The target was UniProt Q54MT0, a WD40-repeat protein of the eIF3i family. The site considered here was a patch of strands and loops bearing a mixture of charged, polar and nonpolar side chains.

Target sequence: MRPISLRLHERPITQVLFNREGDLLFVAAKDKLVSLWYTTNGERIGSYQCGGVVYSIDVSQDSKYLITASADAKARVWDVSSGRQLDSTDFEVSARSIEFSQGDKQILVVTDQVMGCQAKIHVFDFDKDEVRKLNKSYTLPSPQCKITQATWGPLNKTIFASCEDGAVRIYCTEKRELIKTILDHNKLVTRIEWTKHRIMFMTCSKDGTAKLYDTKTLKLLRTFDTGRPINAAGISPLKPHVILGGGQSAESVTTTKVDASQFKVRFFHIVYGEELGGLIGHIGPVHSICFTPDGKTFATGGEEGLVQVNHLDESYFEFDDDLVYNPPVQH

Starting nanobody (VHH): QVQLVESGGGLVQPGGSLRLSCAASGFTFSKYAMTWVRQAPGKGPEWIAIIFSGGSTMYDDSTKGRFTISRDNAKNTLYLQMTSLKPEDTALYYCAKESWTYDESGQYEFDYRGPGTQVTVSS

Backbone model:
């Protein structure tokens, strides 16, 4: 399979994201820009310019609204089709993570922890029919450590926060309080990814592992150990497959000792635990992976600013042949 | 060098129709997405529509259903068919090679665009 390469950004990619239809690809980067691309052929549609590094993005289910979280301490709402900024709100510190609730009625924002300011998890009402799109907010009790991401749990009844201390912290949205802490990683948790319908979730960590959990019971089902920091996972909605990506910071790589294999994305079967294959293409750490909702395309974004769009072929759908079940690793 | 020349503007009554043309040269027209943008007096630039090299289209909500973007790759020409015109459609209309960038200050940026053609809708 031969990827489409998108080479607009010259600074690290922070997130790649498909819309619900899968025909649009959004790319956020440290160059303060979100770019918009047509998935099928990789043609650029437009760009959204922020005032600081864009750490996180999300798009509404109707594909009409883009939300951005950036280092200039703003969350912004954009009209996808026109590119116009519709609203913004200011924080005291950088906004690090942003996500629409299921149904697009609320927006979840994480702000950074710095000297003198605790990390906060903010919840806003989203009012698409009003001039002010971002309204009425509350915060959840601070975990008193840096939060890398917050994401809505099933039916918006919970919020999951991935934390720098290796914990995943789970909050009840109705009671607005912490209800569970999972401390299974020994280094920063970089990302939480959901399976289709949110029946399972996967955590990624700088400890070199990804861990799969049952959402209802919070029981650890499987550990995937890659031996290198994992920054991102893409979970296929079509096959029981996961794609893991990461690697060491680009600043630790020298011109005489470049090992591009550490930046390959690696495919695993979720049930059998077997590695299915890998793709080399990035020359720096992979920071974001996303599947289209139909599972036929995925995108990867790297430290070097490269985005690759992979349209999957029959060889991908044949990965499962001759697999042997491996028992889950309990840690 | 990239050249884009718009034509087909003019004065038209509300409810009327116009077809704008954009003659392109200096690049392989069939390989690039093409965009229509307009700017009304006292307003910032407004993106209208894009047509991709493969023929797929996207439209701004304000013109969807009334405007149709099309291209003739044999003639290196981009078109905008406008119907049901309203006074608020009065603007200078530009074609652009490739996509737009919309900055936080509300300004559109285009690397390659033409001089524009005036459309005036009044009774």
């Amino acid at each position: 399979m031969r990827p489409i390469s998108l080479r607009l950004h010259e600074r690290p990619i922070t997130q790649v994201l498909f819309n619900r239809e899968g025909d649009l690809l959004f790319v956020a980067a440290k160059d303060k820009l979100v770019s918009l691309w047509y998935t099928t052929n990789g043609e650029r549609i437009g760009s959204y310019q922020c005032g600081g590094v864009v750490y996180s993005i999300d798009v509404s289910q109707d594909s009409k609204y883009l939300i951005t979280a950036s280092a200039d301490a703003k969350a912004r709402v954009w009209d996808v089709s026109s590119g116009r900024q519709l609203d913004s709100t200011d924080f005291e510190v950088s906004a690090r993570s942003i996500e629409f609730s299921q149904g697009d009625k609320q927006i979840l924002v994480v702000t950074d922890q710095v000297m003198g300011c605790q990390a906060k998890i903010h919840v806003f009402d989203f009012d698409k029919d009003e001039v002010r799109k971002l309204n009425k907010s509350y915060t959840l009790p601070s975990p008193q450590c840096k939060i890398t991401q917050a994401t809505w749990g099933p039916l918006n009844k919970t919020i999951f926060a991935s934390c720098e201390d290796g914990a995943v912290r789970i909050y009840c949205t109705e009671k607005r309080e912490l209800i569970k802490t999972i401390l299974d990683h020994n280094k920063l948790v970089t990302r939480i990814e959901w399976t289709k319908h949110r029946i399972m979730f996967m955590t990624c960590s700088k400890d070199g592992t990804a861990k799969l959990y049952d959402t209802k019971t919070l029981k650890l089902l499987r550990t995937f150990d890659t031996g290198r920091p994992i920054n991102a996972a893409g979970i296929s909605p079509l096959k029981p497959h996961v794609i893991l990506g990461g690697g060491q910071s680009a600043e630790s790589v020298t011109t005489t000792k470049v090992d591009a294999s550490q930046f390959k994305v690696r495919f695993f079967h979720i049930v059998y635990g077997e590695e299915l294959g890998g793709l080399i293409g990035h020359i720096g750490p992979v920071h974001s992976i996303c599947f289209t909702p139909d599972g036929k395309t995925f995108a990867t974004g790297g430290e070097e600013g490269l985005v690759q769009v992979n349209h999957l072929d029959e060889s991908y759908f044949e990965f499962d042949d001759d697999l042997v079940y491996n028992p889950p690793v309990q840690h | 060098q990239v050249q884009l020349v718009e034509s087909g503007g003019g004065l038209v009554q509300p409810g009327g129709s116009l077809r704008l043309s954009c003659a392109a040269s200096g690049f392989t027209f069939s390989k690039y997405a093409m965009t229509w943008v307009r700017q009304a007096p006292g307003k910032g630039p407004e993106w209208i529509a894009i047509i991709f090299s493969g023929g797929s289209t996207m439209y701004d909500d304000s013109t969807k259903g009334r405007f149709t973007i099309s291209r003739d790759n044999a003639k290196n020409t981009l078109y905008l068919q406008m119907t049901s015109l309203k006074p608020e459609d009065t603007a200078l209309y530009y074609c652009a090679k490739e996509s737009w960038t919309y900055d936080e200050s509300g300004q559109y940026e285009f690397d390659y665009r033409g001089p524009g053609t005036q459309v005036t809708v009044s009774s």

Nanobody residues are numbered sequentially, without an antibody numbering scheme. All structures and binding effects were predictions, and experiments might show something different. Each design was made by changing the incumbent, the best nanobody so far, and was compared with it.

### Design 1: positions 101, 102 and 104

T101R+Y102E+E104S, in the CDR3 loop, was expected to be as poor a binder as the start. The changes redistributed charge along the loop, but neither version could be placed reliably on the target, and the start remained the incumbent.

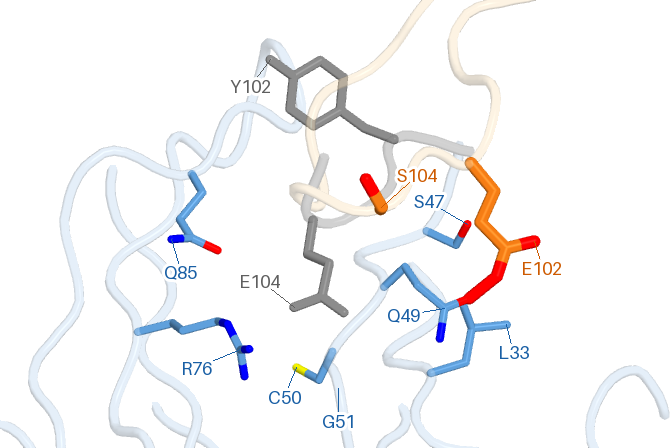
Y102E and E104S near target S47, Q49 and R76, with old side chains gray, new ones orange and target residues blue. Throughout, dashed lines are the polar contacts of just the one model drawn; only those that persist from model to model count as bonds in the text.

### Design 2: positions 99, 104 and 105

With S99T+E104P+S105E, predicted binding was equally poor. Adding a branched side chain and a proline, and moving a negative charge one place along CDR3, left the binding mode unresolved. The changes were dropped.

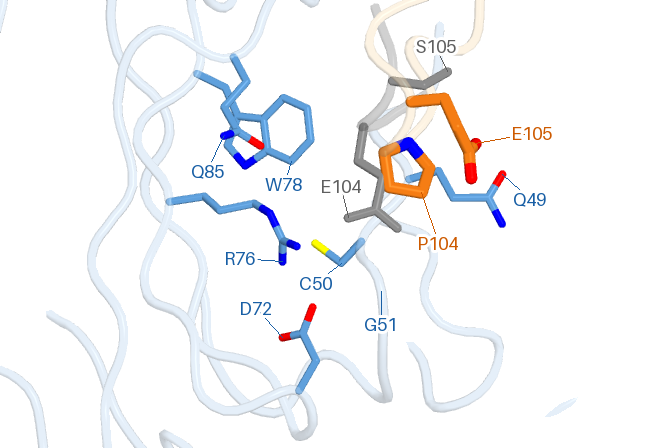
E104P and S105E near target Q49, C50, G51 and D72.

### Design 3: position 109

E109Y was expected to be no better a binder than the start. An aromatic ring replaced an acid in CDR3 without yielding a dependable interface, so the incumbent stayed.

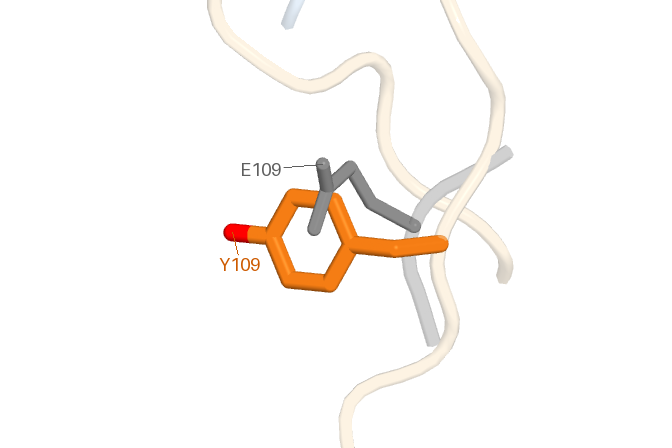
E109Y, with the old binder laid onto the new pose.

### Design 4: position 50

I50T, in CDR2, was expected to be a far stronger binder and became the incumbent. The nanobody now took up a defined position on the target, although T50 itself made no lasting contact with it. Threonine keeps the branching of isoleucine but is smaller and more polar. The benefit was presumably indirect, perhaps through room for the neighboring binder loops to settle.

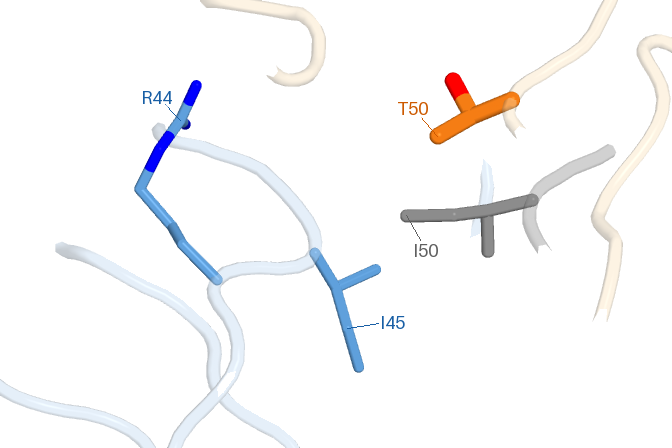
I50T, with target R44 and I45.

### Design 5: positions 50 and 109

T50I+E109D was expected to be a far weaker binder and was discarded. Binder E109 had only grazed target Q49, and T50 had no persistent partner, yet the defined binding mode disappeared. The returning isoleucine was the likelier cause, given design 4, although the shorter acid at 109 may have contributed.

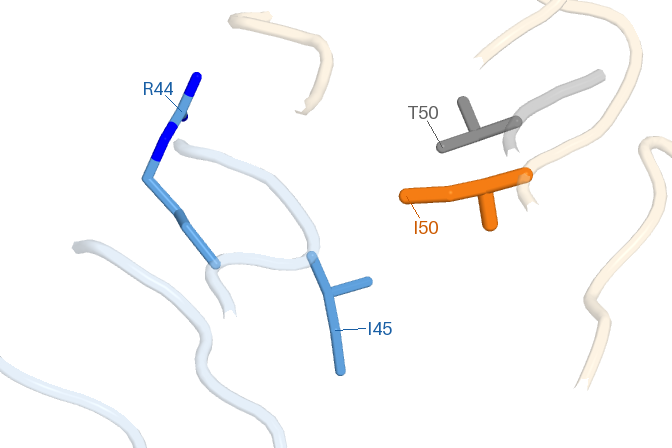
T50I, with target R44 and I45.

### Design 6: positions 53, 100, 101 and 109

A far weaker binder was expected from S53R+W100E+T101H+E109N, which was not kept. In the incumbent, CDR2 residue S53 hydrogen-bonded to target E43 through both backbone and side chain. Binder W100 lay against target G46, S47, Y48, S82 and G83, while its backbone bonded to R44 and the backbone of S47. Binder T101 also rested on S47, and E109 brushed target Q49.

The new design had no reliable placement. Replacing a broad indole with a carboxylate plausibly removed much of the packing, and arginine may have been too long for the serine's role, but the effects could not be separated.

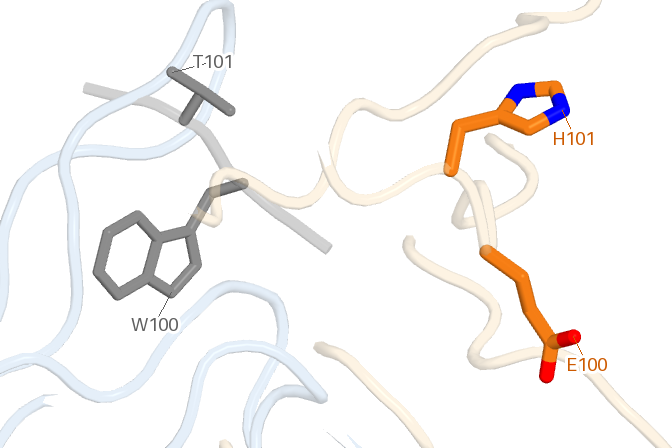
W100E and T101H, with the old binder laid onto the new pose.

### Design 7: positions 101, 103, 104 and 109

T101I+D103N+E104P+E109T was expected to be a slightly stronger binder, and all four changes were carried forward. Binder I101 lay against target S47, as threonine had. N103 touched target Q49 more lightly than aspartate, and T109 lost the faint contact with it.

Binder E104 had touched target C50 and hydrogen-bonded to the backbones of Q49 and G51, but it also sat near the like charge of target D72. Proline, which has neither a backbone NH nor a charge, gave up those bonds and nestled against Q49 and C50. Less repulsion and a stiffer loop may have repaid the loss, though no single change could be credited.

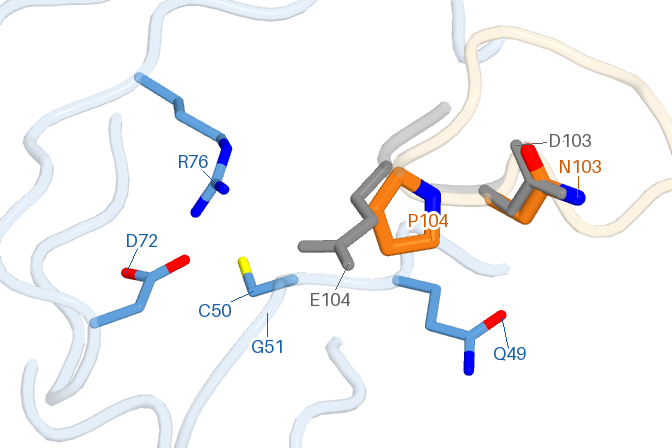
E104P and D103N near target Q49, C50, G51 and D72.

### Design 8: positions 99 and 111

S99T+D111E, both in CDR3, was predicted to be probably a weaker binder, so the incumbent stood. Binder S99 had bonded through its backbone to target R44 and through its hydroxyl to the backbone of I45. Threonine preserved these bonds and added packing against both residues, while neither acid at 111 engaged the target steadily.

Elsewhere, binder Y108 gained contact with target R84, but the backbone of CDR1 residue A33 lost its hydrogen bond to target E43. The added methyl group may have shifted a closely fitted interface.

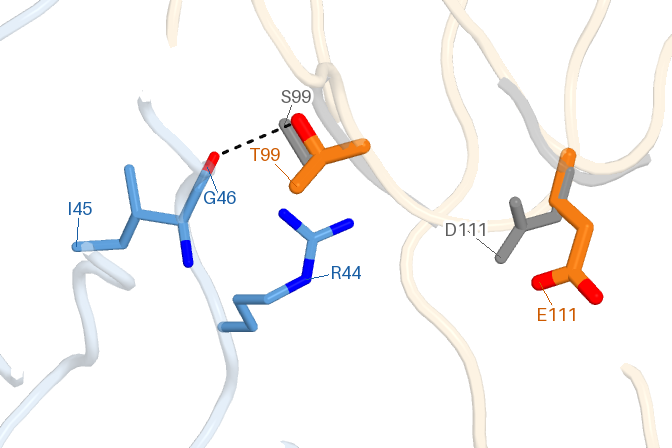
S99T and D111E, with target R44, I45 and G46.

### Design 9: position 111

D111E alone was expected to bind about as well as the incumbent and was not adopted. Position 111 still had no regular partner, although binder Y102 gained contact with target W78. This pointed to S99T as the source of the probable loss in design 8.

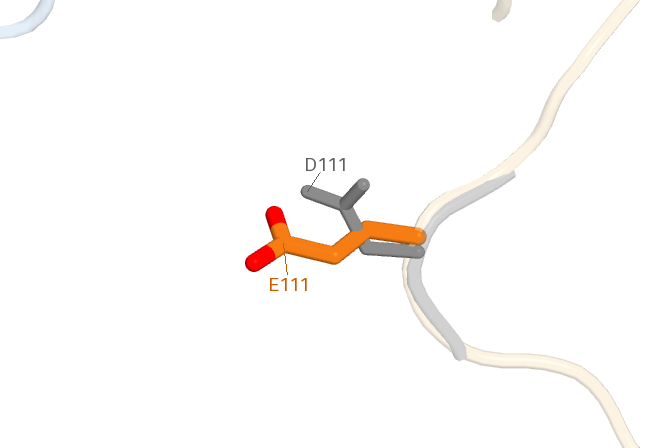
D111E, with no target residue near enough to be drawn.

### Design 10: positions 63 and 99

T63V+S99T was expected to be a weaker binder and was set aside. Framework position 63 made no sustained target contact as either residue. T99 again kept the serine's bonds while pressing against target R44 and I45, and the bond from binder A33 to target E43 again vanished.

Binder M58 also lost contact with target S81, and binder D60 lost its salt bridge to target R84. New packing of binder P104 and Y108, against target G51 and R84 respectively, apparently did not compensate. The repeated pattern implicated threonine at 99, without excluding an indirect effect of T63V.

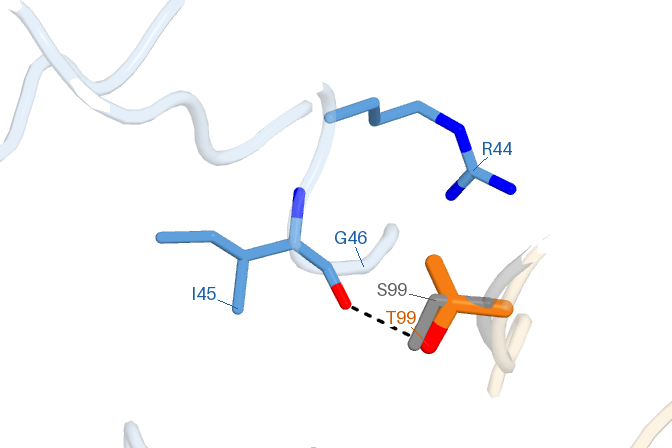
S99T beside target R44, I45 and G46.

### Design 11: positions 101 and 105

A slightly stronger binder was expected from I101T+S105E, which became the incumbent. The restored T101 rested on target S47 just as isoleucine had, and neither serine nor glutamate at binder position 105 held a steady contact. The contacts did not explain the small gain.

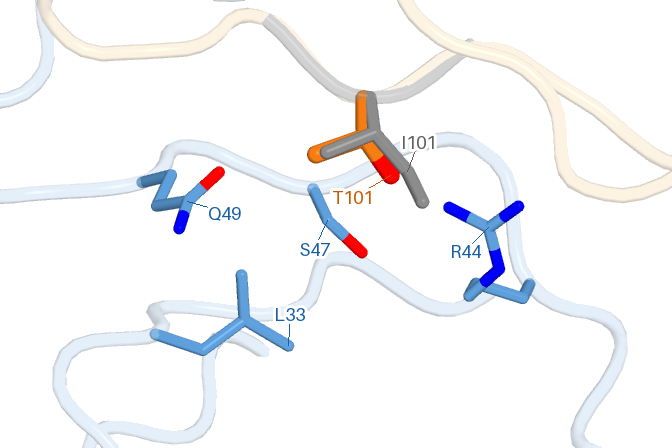
I101T, with target L33, R44, S47 and Q49.

### Design 12: positions 99 and 105

S99V+E105S was expected, with some doubt, to be a weaker binder and was not retained. Valine lay against target R44, I45 and G46, but had no hydroxyl to offer the I45 backbone. The bonds from the binder backbone at 99 and 100 to R44 were lost too. Position 105 remained without a partner, so trading hydrogen bonds for bulk at 99 was the more direct explanation, although the reversion may also have mattered.

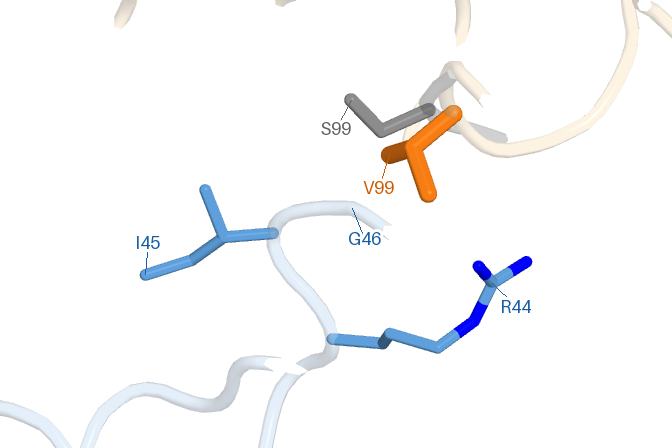
S99V beside target R44, I45 and G46.

### Design 13: positions 52 and 100

F52W+W100Q was expected to be a far weaker binder, leaving the incumbent in place. CDR2 residue F52 had fitted against target Y38, E43 and I45, while binder W100 had bridged target G46–Y48 and S82–G83. No trustworthy arrangement remained after the changes. Glutamine probably could not replace the indole's flat surface, and tryptophan may have been too large at 52, but neither change was tested alone.

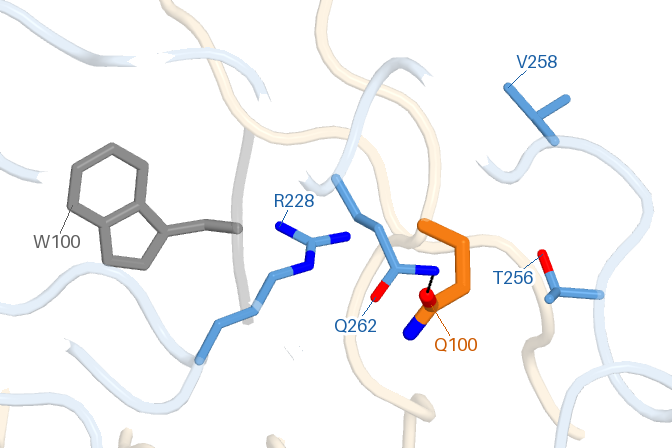
W100Q, with the old binder laid onto the new pose and target R228, T256, V258 and Q262 drawn.

### Design 14: positions 99, 105 and 111

With S99T+E105S+D111Y, the nanobody was expected to be a far weaker binder, and the changes were rejected. Of the original residues, only S99 had held the target steadily, at R44 and I45, yet the new design could not be positioned with confidence. Designs 8 and 10 had kept their binding mode with T99 and S105, which suggested that the bulky Y111, alone or in combination, disturbed CDR3.

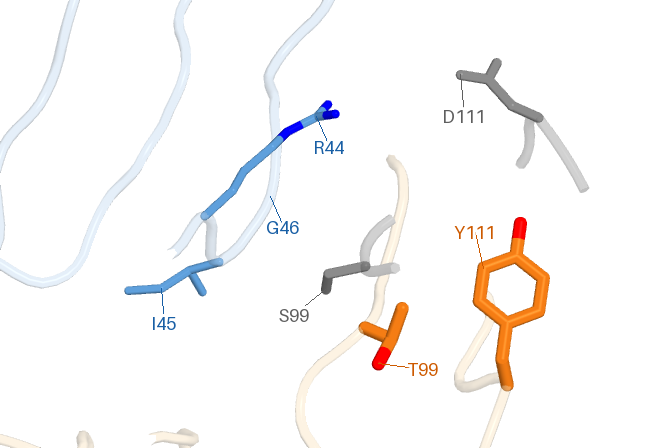
S99T and D111Y, with target R44, I45 and G46.

### What the target favored

The best overall was design 11, which differed from the start by I50T+D103N+E104P+S105E+E109T. It was expected to be a far stronger binder than the start, with a confidently predicted interface.

Final sequence: QVQLVESGGGLVQPGGSLRLSCAASGFTFSKYAMTWVRQAPGKGPEWIATIFSGGSTMYDDSTKGRFTISRDNAKNTLYLQMTSLKPEDTALYYCAKESWTYNPEGQYTFDYRGPGTQVTVSS

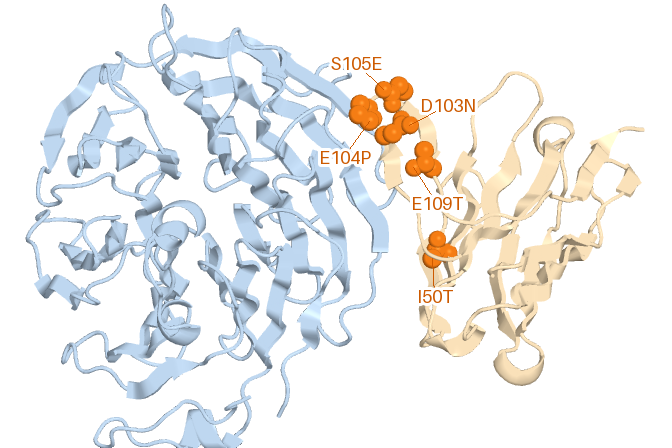
The final complex, with the target pale blue, the binder pale orange and side chains that differ from the start as orange spheres.

The predictions favored a CDR3 that paired with a target strand, the backbone of binder W100 bonding to target S47 and that of Y102 to S47 and Q49. Aromatic side chains at both positions reached the neighboring target loop around G83. Binder W47 and M58 added packing at target S82 and S81, Y108 bonded to the S82 backbone, and the acidic D60 paired with target R84. Target E43 was held by hydrogen bonds from binder A33 and S53, with the F52 ring alongside.

The preferred binder had threonine at 50, despite its lack of direct contact, a small unbranched hydroxyl side chain at 99, and tryptophan at 100. Threonine or isoleucine served at 101, and an uncharged proline was accommodated at 104, where glutamate had approached target D72. The predictions argued against isoleucine at 50 and probably against branching at 99. On the evidence of combined changes only, they also disfavored polar replacements for W100 and bulkier residues at 52, 53 and 111.